# Reading Mutations at an Antibody Interface: an N-Acetyltransferase Target

The target is a protein N-acetyltransferase of the RimJ/RimL family from Lewinellaceae, and the binder is an antibody Fv with a heavy and a light chain, each numbered sequentially from its first residue.

Target sequence: MALQPPLETERLYLRKATPDDAHFFLALLTSKGWLDNIGDRGVYTLADAKKYLEEKILPGYQVPGQGTMLCVLKSDGTIIGNTGIYDRPGLDLKDFGFAFLEAFHGQGYAFEASVANLAYAKSHGINELLAITLPTNGPSLRLLGRLGFEREKMIRLEGDPEELVLLRRTSNTTT

Starting binder sequence: VH: DVQLQESGPSLVKPSQTLSLTCSVTGDSVRIGFWSWIRKFPGNRLEYMGYVNLYGETLYNPSLKSRISITRDTSKNQYYLDLNSVTTEDTATYYCANLDEYYWGQGTLVTVSA VL: DIVLTQSPATLSVTPGNSVSLSCRASQSIDEKLHWYQQKSHESPRLLIKYASERASGIPSRFRGRGRGTRFRLSINSVETEDFGMYFCQQTNKRLATFGGGTKLEIK

Here is the predicted structure of the unmutated complex.
């Protein structure tokens, strides 16, 4: 049975982004954690964030089971992070990622959201995923391990000076 | 219409803390990035910093040890505290949202013994 | 920091003539350069965003151009209401910086 957003967890709703969510993307992409661990995407104004949303986020929803899911607290409607599944140039399979605002780290939100997003992907036939992260990103590596990703090799993407850990996860399939 | 209005003392003594309030009407400080900017007597503008929708701040490094920007969403206000002022802090202070191009009218603060 | 250098510091012009103001960035900022006008006792008013896009309600006599490190604001047929200060501002990083300004005054 194919799942459809919004997805619901204990504390979160996971929903697709809309054009009205540009302030969240501006805050996320200018945060220290994003700039240090993911990279500068050139998003520094609200106009930049609106363009990023239109060009990089919204088109991904054309493929069922993937795209960016915003993580929204049930308690007050605050958007605290995102988790997504993407077609990344240089990778043979779709890749899984997540990023949360610093105030919401260490509270289990990323794991809770990721479990739901992986179930969503599986319900649409996406059973095998990659993930990439810096080898120094201990928190990301630990979370990916808890989600069932296993380290496979080091890779270097075109134009990227940093070597990254490539991890792979395969969902169990039952008939 | 969105309006930003600065308020606070027009005269502050050296070594004291300069404290200003920006009152916002027509929009909510719950959303967006809310800044303080000052203009010195020689017409030089200096970006001081912001507070955003998550309470996160960015400060000009030249002010980092002296500056605090906070907000109160229940009053729809945000604030500037600048510690240990000197006569070199004499300026017109503006609250602003540079993403929406909102500016307050500015308030002159003179630092003088 | 990204330093913006404006020239000239003062520009005297007779109404009806045209002028051009310069802003130079210390490093490439692509098109992320904005122009403001500030008249006496007023707050800054946005004229041009992203080097060349006029803000809403700005007359067509104001034109911006540039990319990278060199930017210009042109005012064709200066009107008496145009006198005041002009600032450039960059948003290539979240910490904005401003140019030193150009004073446009009546000749």
């Amino acid at each position: 049975m194919a799942l459809q957003p919004p997805l619901e967890t204990e504390r979160l709703y996971l929903r697709k982004a809309t054009p009205d969510d540009a302030h969240f993307f501006l805050a996320l992409l200018t945060s220290k954690g994003w700039l240090d661990n993911i990279g500068d995407r050139g998003v520094y104004t609200l106009a930049d964030a609106k363009k990023y949303l239109e060009e990089k986020i919204l088109p991904g929803y054309q493929v069922p089971g993937q795209g960016t899911m915003l993580c929204v607290l049930k308690s007050d409607g605050t958007i605290i992070g995102n988790t997504g599944i993407y077609d990344r140039p240089g990778l043979d399979l779709k890749d899984f990622g997540f990023a949360f605002l610093e105030a919401f780290h260490g509270q289990g939100y990323a794991f809770e959201a990721s479990v739901a997003n992986l179930a969503y992907a599986k319900s649409h036939g996406i059973n095998e995923l990659l993930a990439i992260t810096l080898p120094t990103n201990g928190p990301s590596l630990r979370l990916l391990g808890r989600l069932g990703f296993e380290r496979e090799k080091m890779i270097r993407l075109e134009g990227d000076p940093e070597e990254l850990v490539l991890l792979r996860r395969t969902s169990n399939t039952t008939t | 219409d969105v309006q930003l209005q600065e308020s606070g003392p027009s005269l502050v003594k050296p070594s004291q803390t300069l404290s200003l309030t920006c009152s916002v009407t027509g929009d909510s400080v719950r959303i967006g990035f809310w800044s303080w900017i000052r203009k010195f007597p020689g017409n030089r503008l200096e970006y001081m910093g912001y507070v955003n929708l998550y309470g996160e701040t960015l400060y000009n490094p030249s002010l980092k040890s002296r500056i605090s920007i906070t907000r109160d969403t229940s009053k729809n206000q945000y604030y500037l505290d600048l510690n240990s002022v000197t006569t070199e802090d004499t300026a017109t202070y503006y609250c602003a949202n540079l993403d929406e191009y909102y500016w307050g009218q500015g308030t002159l603060v003179t630092v003088s013994a | 920091d990204i330093v913006l250098t404006q020239s000239p510091a003062t520009l005297s012009v007779t109404p009806g003539n045209s002028v051009s103001l310069s802003c130079r960035a210390s490093q490439s900022i692509d098109e992320k350069l904005h122009w403001y006008q500030q008249k006496s006792h007023e707050s800054p008013r946005l004229l041009i965003k992203y080097a060349s896009e006029r803000a809403s309600g700005i007359p067509s006599r104001f034109r911006g151009r540039g990319r990278g490190t060199r930017f210009r604001l042109s005012i064709n047929s200066v009107e008496t209401e145009d006198f005041g200060m002009y600032f450039c501002q960059q948003t290539n990083k979240r910490l904005a910086t401003f140019g030193g300004g150009t004073k446009l005054e009546i000749k």

Every structure and every binding outcome below is a computer prediction, not a laboratory measurement.

## Trial 1: heavy Tyr50→His and light Thr91→Asn

Two mutations enter the starting design together. Heavy Tyr50, in CDR-H2, makes only marginal contact with target Thr30. Light Thr91, in CDR-L3, packs against target Thr45.

Per the model, binding after this pair of mutations moves far downward relative to the starting design, which therefore remains the working design. The variant has no reliable predicted placement on the target, so its new contacts cannot be read. One possible reason is that Asn is larger and more polar than Thr where the light chain meets Thr45, but the pair was tried together and neither mutation can be singled out.

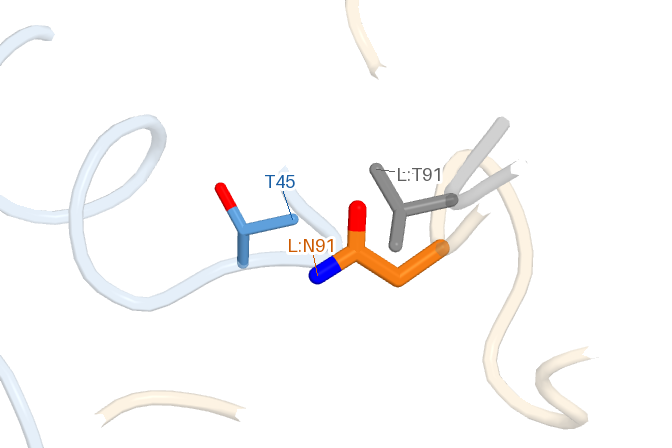
Light Thr91→Asn near target Thr45, with the old side chain in gray, the new one in orange and the target's residues in blue. Here and below, any dashes link polar atoms that lie close in one sampled model; the text counts only contacts that most of the models share.

## Trial 2: heavy Leu53→Tyr

Heavy Leu53 sits in CDR-H2 and packs against target His23. The mutation replaces a mid-sized aliphatic side chain with a large aromatic one that carries a hydroxyl.

For binding to the target, heavy Leu53→Tyr is predicted to be very harmful, and the working design stays unchanged. The model does not settle on a dependable pose, so there are no new contacts to interpret. The added bulk is a plausible cause. Because this mutation is tried alone, the predicted loss belongs to it.

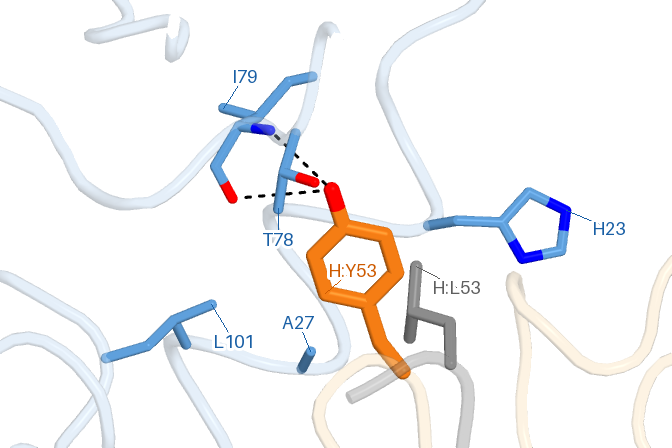
Heavy Leu53→Tyr, drawn with target His23, Ala27, Thr78, Ile79 and Leu101.

## Trial 3: heavy Tyr54→Leu, light Tyr50→Phe and light Lys93→Tyr

Heavy Tyr54, in CDR-H2, packs against target Phe24, Ala27, Thr78, Ile79 and Leu101, and its side chain hydrogen-bonds to the backbone of Ile79. Light Tyr50, in CDR-L2, hydrogen-bonds to target Thr45 and packs on Ala47. Light Lys93, in CDR-L3, forms a salt bridge with target Asp40 and packs on Tyr44.

Note on this triple mutation: predicted binding goes down sharply, and the working design is kept. Its pose is too uncertain to show which contacts survive. The new side chains cannot replace all the old polar contacts: Leu and Phe lack the Tyr hydroxyl, and Tyr lacks the positive charge of Lys. That probably contributes, though the share of each mutation is unknown.

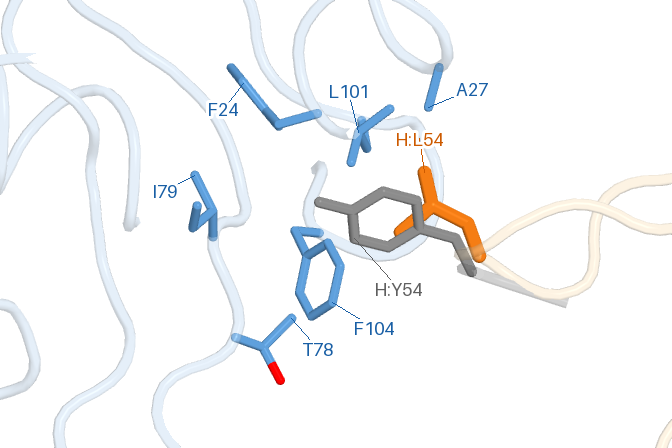
Heavy Tyr54→Leu laid onto the earlier design's pose, with target Phe24, Ala27, Thr78, Ile79, Leu101 and Phe104.

## Trial 4: heavy Asp99→Asn

Heavy Asp99, in CDR-H3, packs on target Leu46, and its side chain hydrogen-bonds to that residue's backbone. Asn is close to Asp in size but carries no charge.

Once heavy Asp99→Asn is adopted, the binder is predicted to bind the target more tightly. This variant becomes the working design. Asn99 keeps both the packing on Leu46 and the hydrogen bond to its backbone, and it also packs on target Thr45. That extra contact is a likely source of the gain.

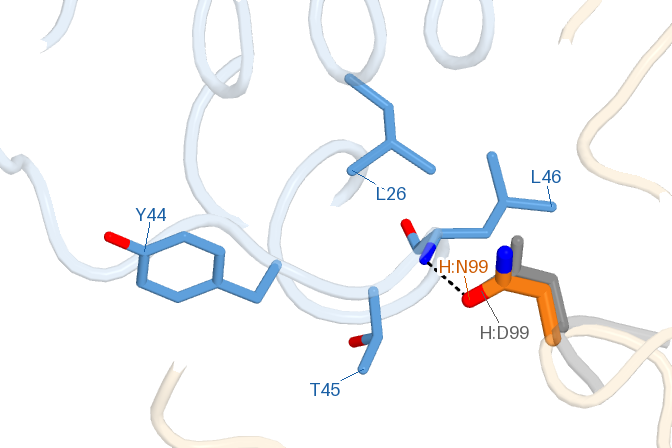
Heavy Asp99→Asn beside target Leu26, Tyr44, Thr45 and Leu46.

## Trial 5: light Lys32→Tyr and light Asn92→Tyr

The working design now carries heavy Asn99. Light Lys32, in CDR-L1, forms a salt bridge with target Asp48, and its side chain hydrogen-bonds to the backbone of Gly42. Light Asn92, in CDR-L3, has only a passing contact with target Tyr44.

Against the target, the doubly mutated form is predicted to perform far worse than the working design, which is retained. No trustworthy arrangement emerges for the new tyrosines. Tyr is neutral and cannot form the salt bridge with Asp48, which is a reasonable partial explanation, but the effect of Asn92→Tyr is not separated from it.

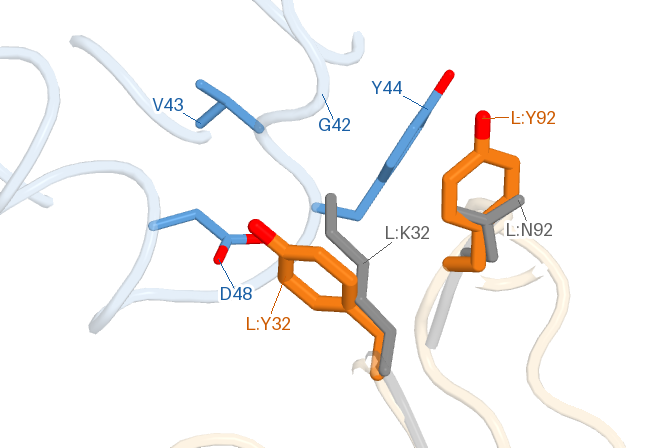
Light Lys32→Tyr and light Asn92→Tyr laid onto the earlier design's pose, with target Gly42, Val43, Tyr44 and Asp48.

## Trial 6: light Arg94→Met

In the working design, light Arg94, in CDR-L3, packs on target Thr30, Leu35 and Tyr44. Its side chain also hydrogen-bonds to the backbone of Thr30.

The model says light Arg94→Met weakens the interface with the target, so Arg94 stays. Met94 still packs on the same three residues, but the hydrogen bond is gone. Losing that polar contact while gaining no new one probably explains the predicted drop.

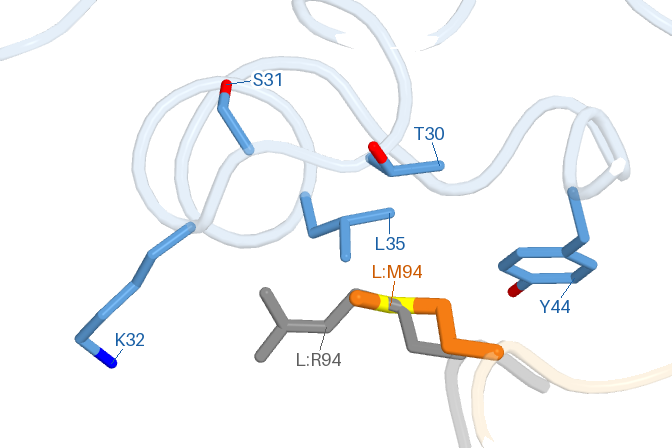
Light Arg94→Met among target Thr30, Ser31, Lys32, Leu35 and Tyr44.

## Trial 7: heavy Gly32→Tyr and light Asn92→Gln

Heavy Gly32, in CDR-H1, lies at the edge of contact with target His23. Light Asn92 again makes only slight contact with target Tyr44.

Per the model, binding after these two mutations moves far downward relative to the working design, which is left as it was. The predicted complex is too unsettled to supply new contacts. Gly has no side chain beyond a hydrogen, so a large Tyr may crowd the loop near His23. The smaller change from Asn to Gln could also matter, and this trial cannot tell them apart.

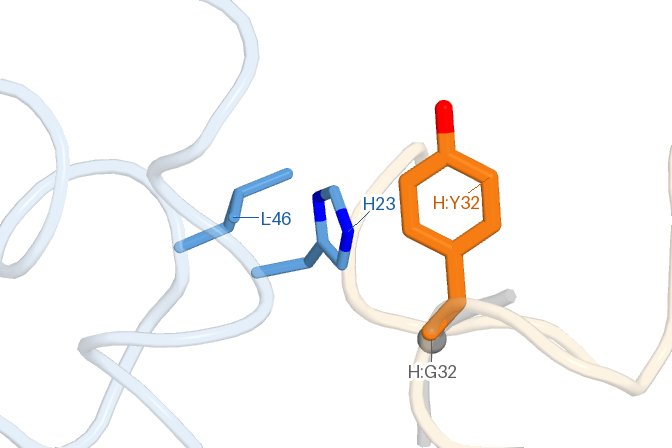
Heavy Gly32→Tyr near target His23 and Leu46.

## Trial 8: heavy Leu53→Phe and light Tyr50→Met

Heavy Leu53 packs on target His23. In the working design, light Tyr50 hydrogen-bonds to target Thr45 and Asp48 and packs on Ala47.

For binding to the target, this combination is predicted to be strongly harmful, and neither mutation is carried forward. The new side chains cannot be placed with confidence. Met has no hydroxyl with which to keep Tyr50's hydrogen bonds, a likely contributor. Phe at heavy position 53 is, like the Tyr tried earlier, bulkier than Leu.

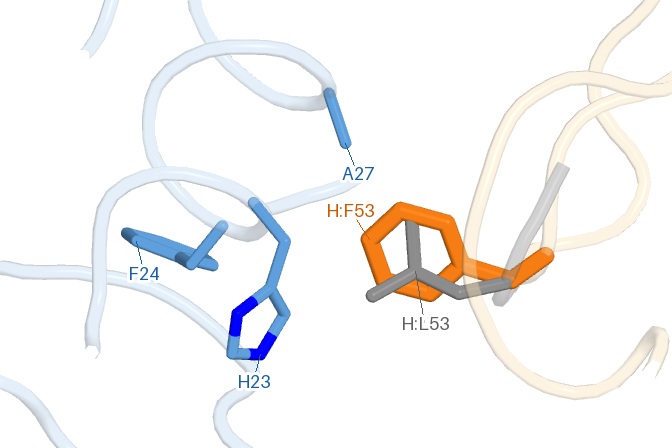
Heavy Leu53→Phe, shown with target His23, Phe24 and Ala27.

## Trial 9: heavy Gly32→Pro and heavy Leu53→Tyr

Both mutations are in the heavy chain. Gly32 has slight contact with target His23, while Leu53 packs on that same residue.

Note on this pair: predicted binding goes far down, and the working design does not change. Once more, the pose is not firm enough to describe contacts. Leu53→Tyr was already predicted to be very harmful alone, so it may account for much of the loss. What Pro32 adds remains unresolved.

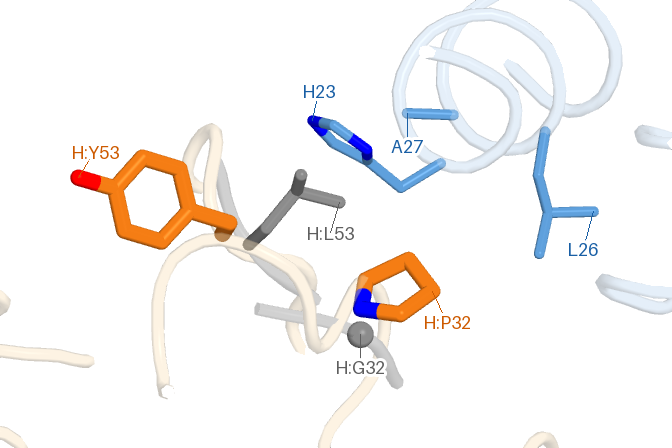
Heavy Gly32→Pro and heavy Leu53→Tyr around target His23, Leu26 and Ala27.

## Trial 10: heavy Tyr54→Ile and light Arg94→Tyr

Heavy Tyr54 packs on target Ala27, Thr78, Ile79 and Leu101 and hydrogen-bonds to the backbone of Ile79. Light Arg94 packs on Thr30, Leu35 and Tyr44 and hydrogen-bonds to the backbone of Thr30.

If the double mutation were adopted, the binder would be predicted to bind the target much more loosely, so both original residues stay. No clear picture of the altered interface results. Ile is smaller than Tyr and has no hydroxyl to preserve the bond to Ile79, which may explain part of the loss. The light-chain mutation prevents a firmer claim.

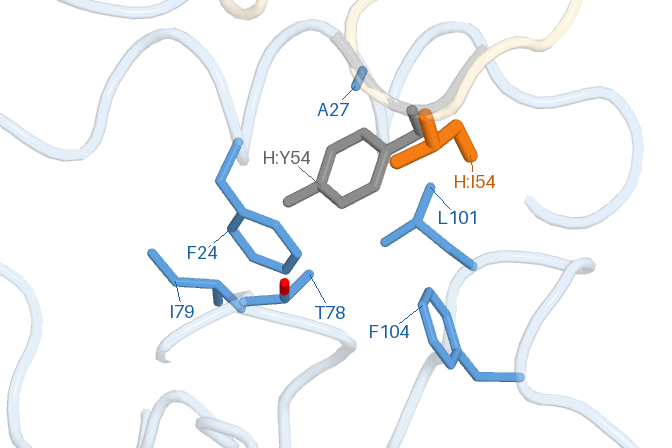
Heavy Tyr54→Ile laid onto the earlier design's pose, with target Phe24, Ala27, Thr78, Ile79, Leu101 and Phe104.

## Trial 11: heavy Tyr54→Leu, heavy Asn99→Asp and light Tyr50→Phe

Heavy Tyr54 has the contacts just described. Heavy Asn99 packs on target Thr45 and Leu46 and hydrogen-bonds to the backbone of Leu46. Light Tyr50 hydrogen-bonds to Thr45 and Asp48 and packs on Ala47.

Against the target, the triple mutant is predicted to perform far worse than the working design, and Asn99 remains with the two tyrosines. Its contacts cannot be assigned reliably. Two Tyr hydroxyls disappear at once, a likely handicap, but the trial does not isolate the effect of returning position 99 to Asp.

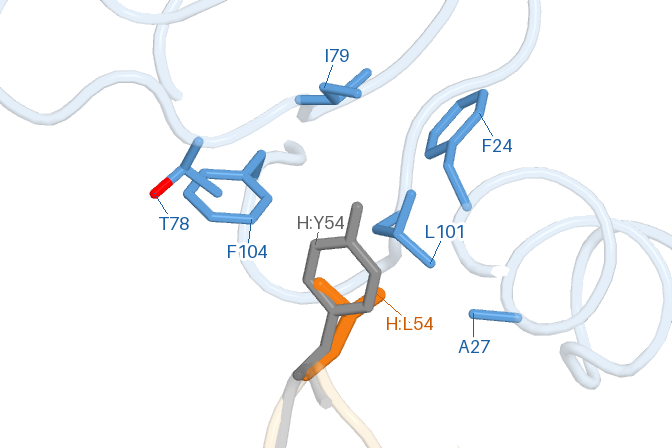
Heavy Tyr54→Leu laid onto the earlier design's pose, with target Phe24, Ala27, Thr78, Ile79, Leu101 and Phe104.

## Trial 12: light Thr91→Ser, light Asn92→Gly and light Arg94→Met

All three mutations fall in CDR-L3. Thr91 packs on target Thr45, Asn92 has slight contact with Tyr44, and Arg94 packs on Thr30, Leu35 and Tyr44 while hydrogen-bonding to the backbone of Thr30.

The model says this triple mutation strengthens the interface with the target, and it becomes the working design. Yet the visible contacts shrink: Ser91 only grazes Tyr44 and Thr45, Gly92 does the same at Tyr44, and Met94 keeps its packing without the hydrogen bond. Heavy Tyr54 also loses its packing on Thr78. These contacts do not explain the gain. Since Arg94→Met was unfavorable alone in the earlier background, the benefit appears to depend on the other changes or on the combination.

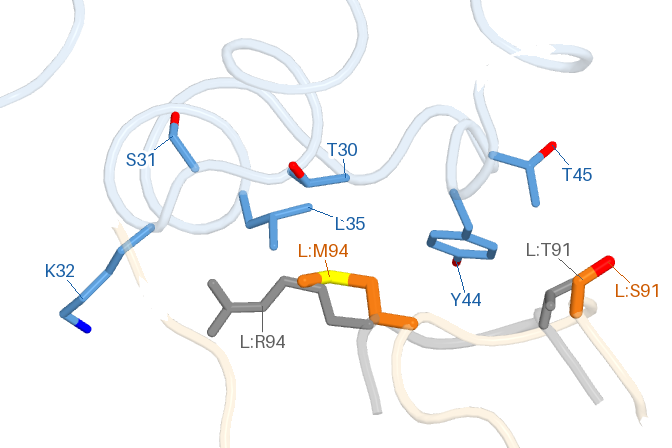
Light Arg94→Met and light Thr91→Ser with target Thr30, Ser31, Lys32, Leu35, Tyr44 and Thr45.

## Trial 13: heavy Phe33→Asp, heavy Leu53→Val and heavy Tyr54→Val

Heavy Phe33, in CDR-H1, packs on target Leu26 and Ala27. Leu53 now makes only light contact with His23 and Ala27. Tyr54 packs on Phe24, Ala27, Ile79, Leu101 and Phe104 and hydrogen-bonds to the backbone of Ile79.

Per the model, binding after these three mutations moves far downward relative to the working design, which keeps all three original residues. The variant yields no dependable contacts. Placing a charged Asp where Phe met nonpolar Leu26 and Ala27 is a probable problem, but the losses at the three positions cannot be divided.

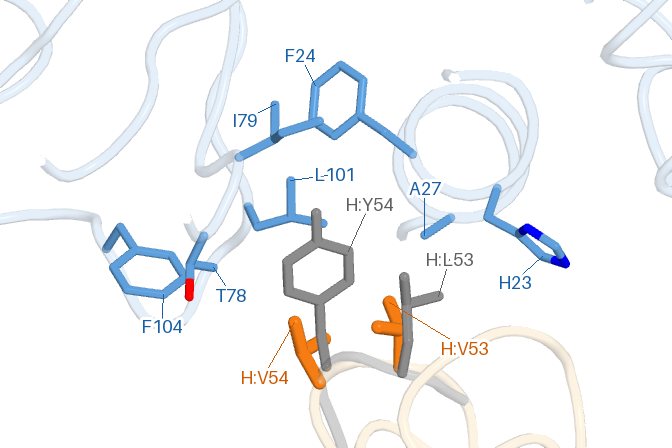
Heavy Tyr54→Val and heavy Leu53→Val laid onto the earlier design's pose, with target His23, Phe24, Ala27, Thr78, Ile79, Leu101 and Phe104.

## Trial 14: heavy Leu53→Pro and heavy Asn99→Asp

Heavy Leu53 has light contact with target His23 and Ala27. Heavy Asn99 packs on Thr45 and Leu46 and hydrogen-bonds to the backbone of Leu46.

For binding to the target, this pair is predicted to be beneficial, and both mutations are carried forward. Pro53 has no lasting contact with the target, while Asp99 retains all the contacts of Asn99. The contacts therefore do not show where the gain comes from, and the two mutations cannot be credited separately.

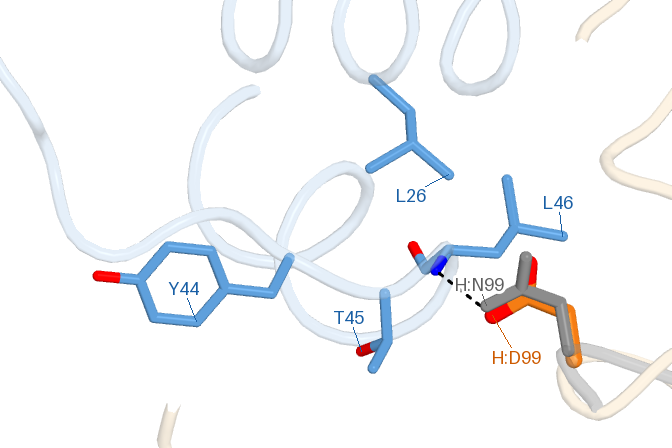
Heavy Asn99→Asp beside target Leu26, Tyr44, Thr45 and Leu46.

## The final design

The design from Trial 14 is the overall best, and it is predicted to bind far better than the starting design. It differs from the start by heavy Leu53→Pro and light Thr91→Ser, Asn92→Gly and Arg94→Met; heavy position 99 is Asp again.

Final binder sequence: VH: DVQLQESGPSLVKPSQTLSLTCSVTGDSVRIGFWSWIRKFPGNRLEYMGYVNPYGETLYNPSLKSRISITRDTSKNQYYLDLNSVTTEDTATYYCANLDEYYWGQGTLVTVSA VL: DIVLTQSPATLSVTPGNSVSLSCRASQSIDEKLHWYQQKSHESPRLLIKYASERASGIPSRFRGRGRGTRFRLSINSVETEDFGMYFCQQSGKMLATFGGGTKLEIK

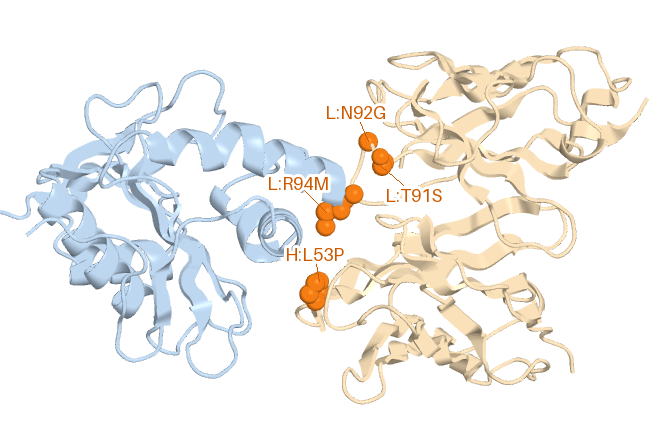
The whole final complex, with the target in pale blue, the binder in pale orange and the side chains that differ from the start as orange spheres.

## What this target wants from a binder

The predictions favor an aromatic side chain with a hydroxyl at heavy position 54. Tyr packs among Ala27, Leu101 and Phe104 and hydrogen-bonds to the backbone of Ile79. Leu, Ile and Val all appear in much weaker variants, though always beside other mutations. Nearby, heavy Phe33 offers nonpolar packing to Leu26 and Ala27, and heavy Ile31 packs on His23. A charge at position 33 looks risky, again from a combined trial.

At heavy position 99, a small polar side chain that hydrogen-bonds to the backbone of Leu46 is favored. Both Asn and Asp can serve, depending on the background.

On the light chain, Lys32 supplies a positive charge for Asp48 and a hydrogen bond to the backbone of Gly42. Tyr50 hydrogen-bonds to Thr45 and packs on Ala47; Phe and Met there occur only in combinations predicted to be much worse. Position 94 can use Met to pack on Thr30, Leu35 and Tyr44, but its value depends on the surrounding loop, where small residues at 91 and 92 accompany the gain.

The clearest thing to avoid is Tyr at heavy position 53, which is predicted to be very harmful even alone. Phe there also fares badly in combination, whereas Pro is accepted alongside Asp99. The broader lesson is to protect the well-anchored polar and aromatic contacts, and to test changes at the edges both singly and together, because a mutation's predicted effect can change with its neighbors.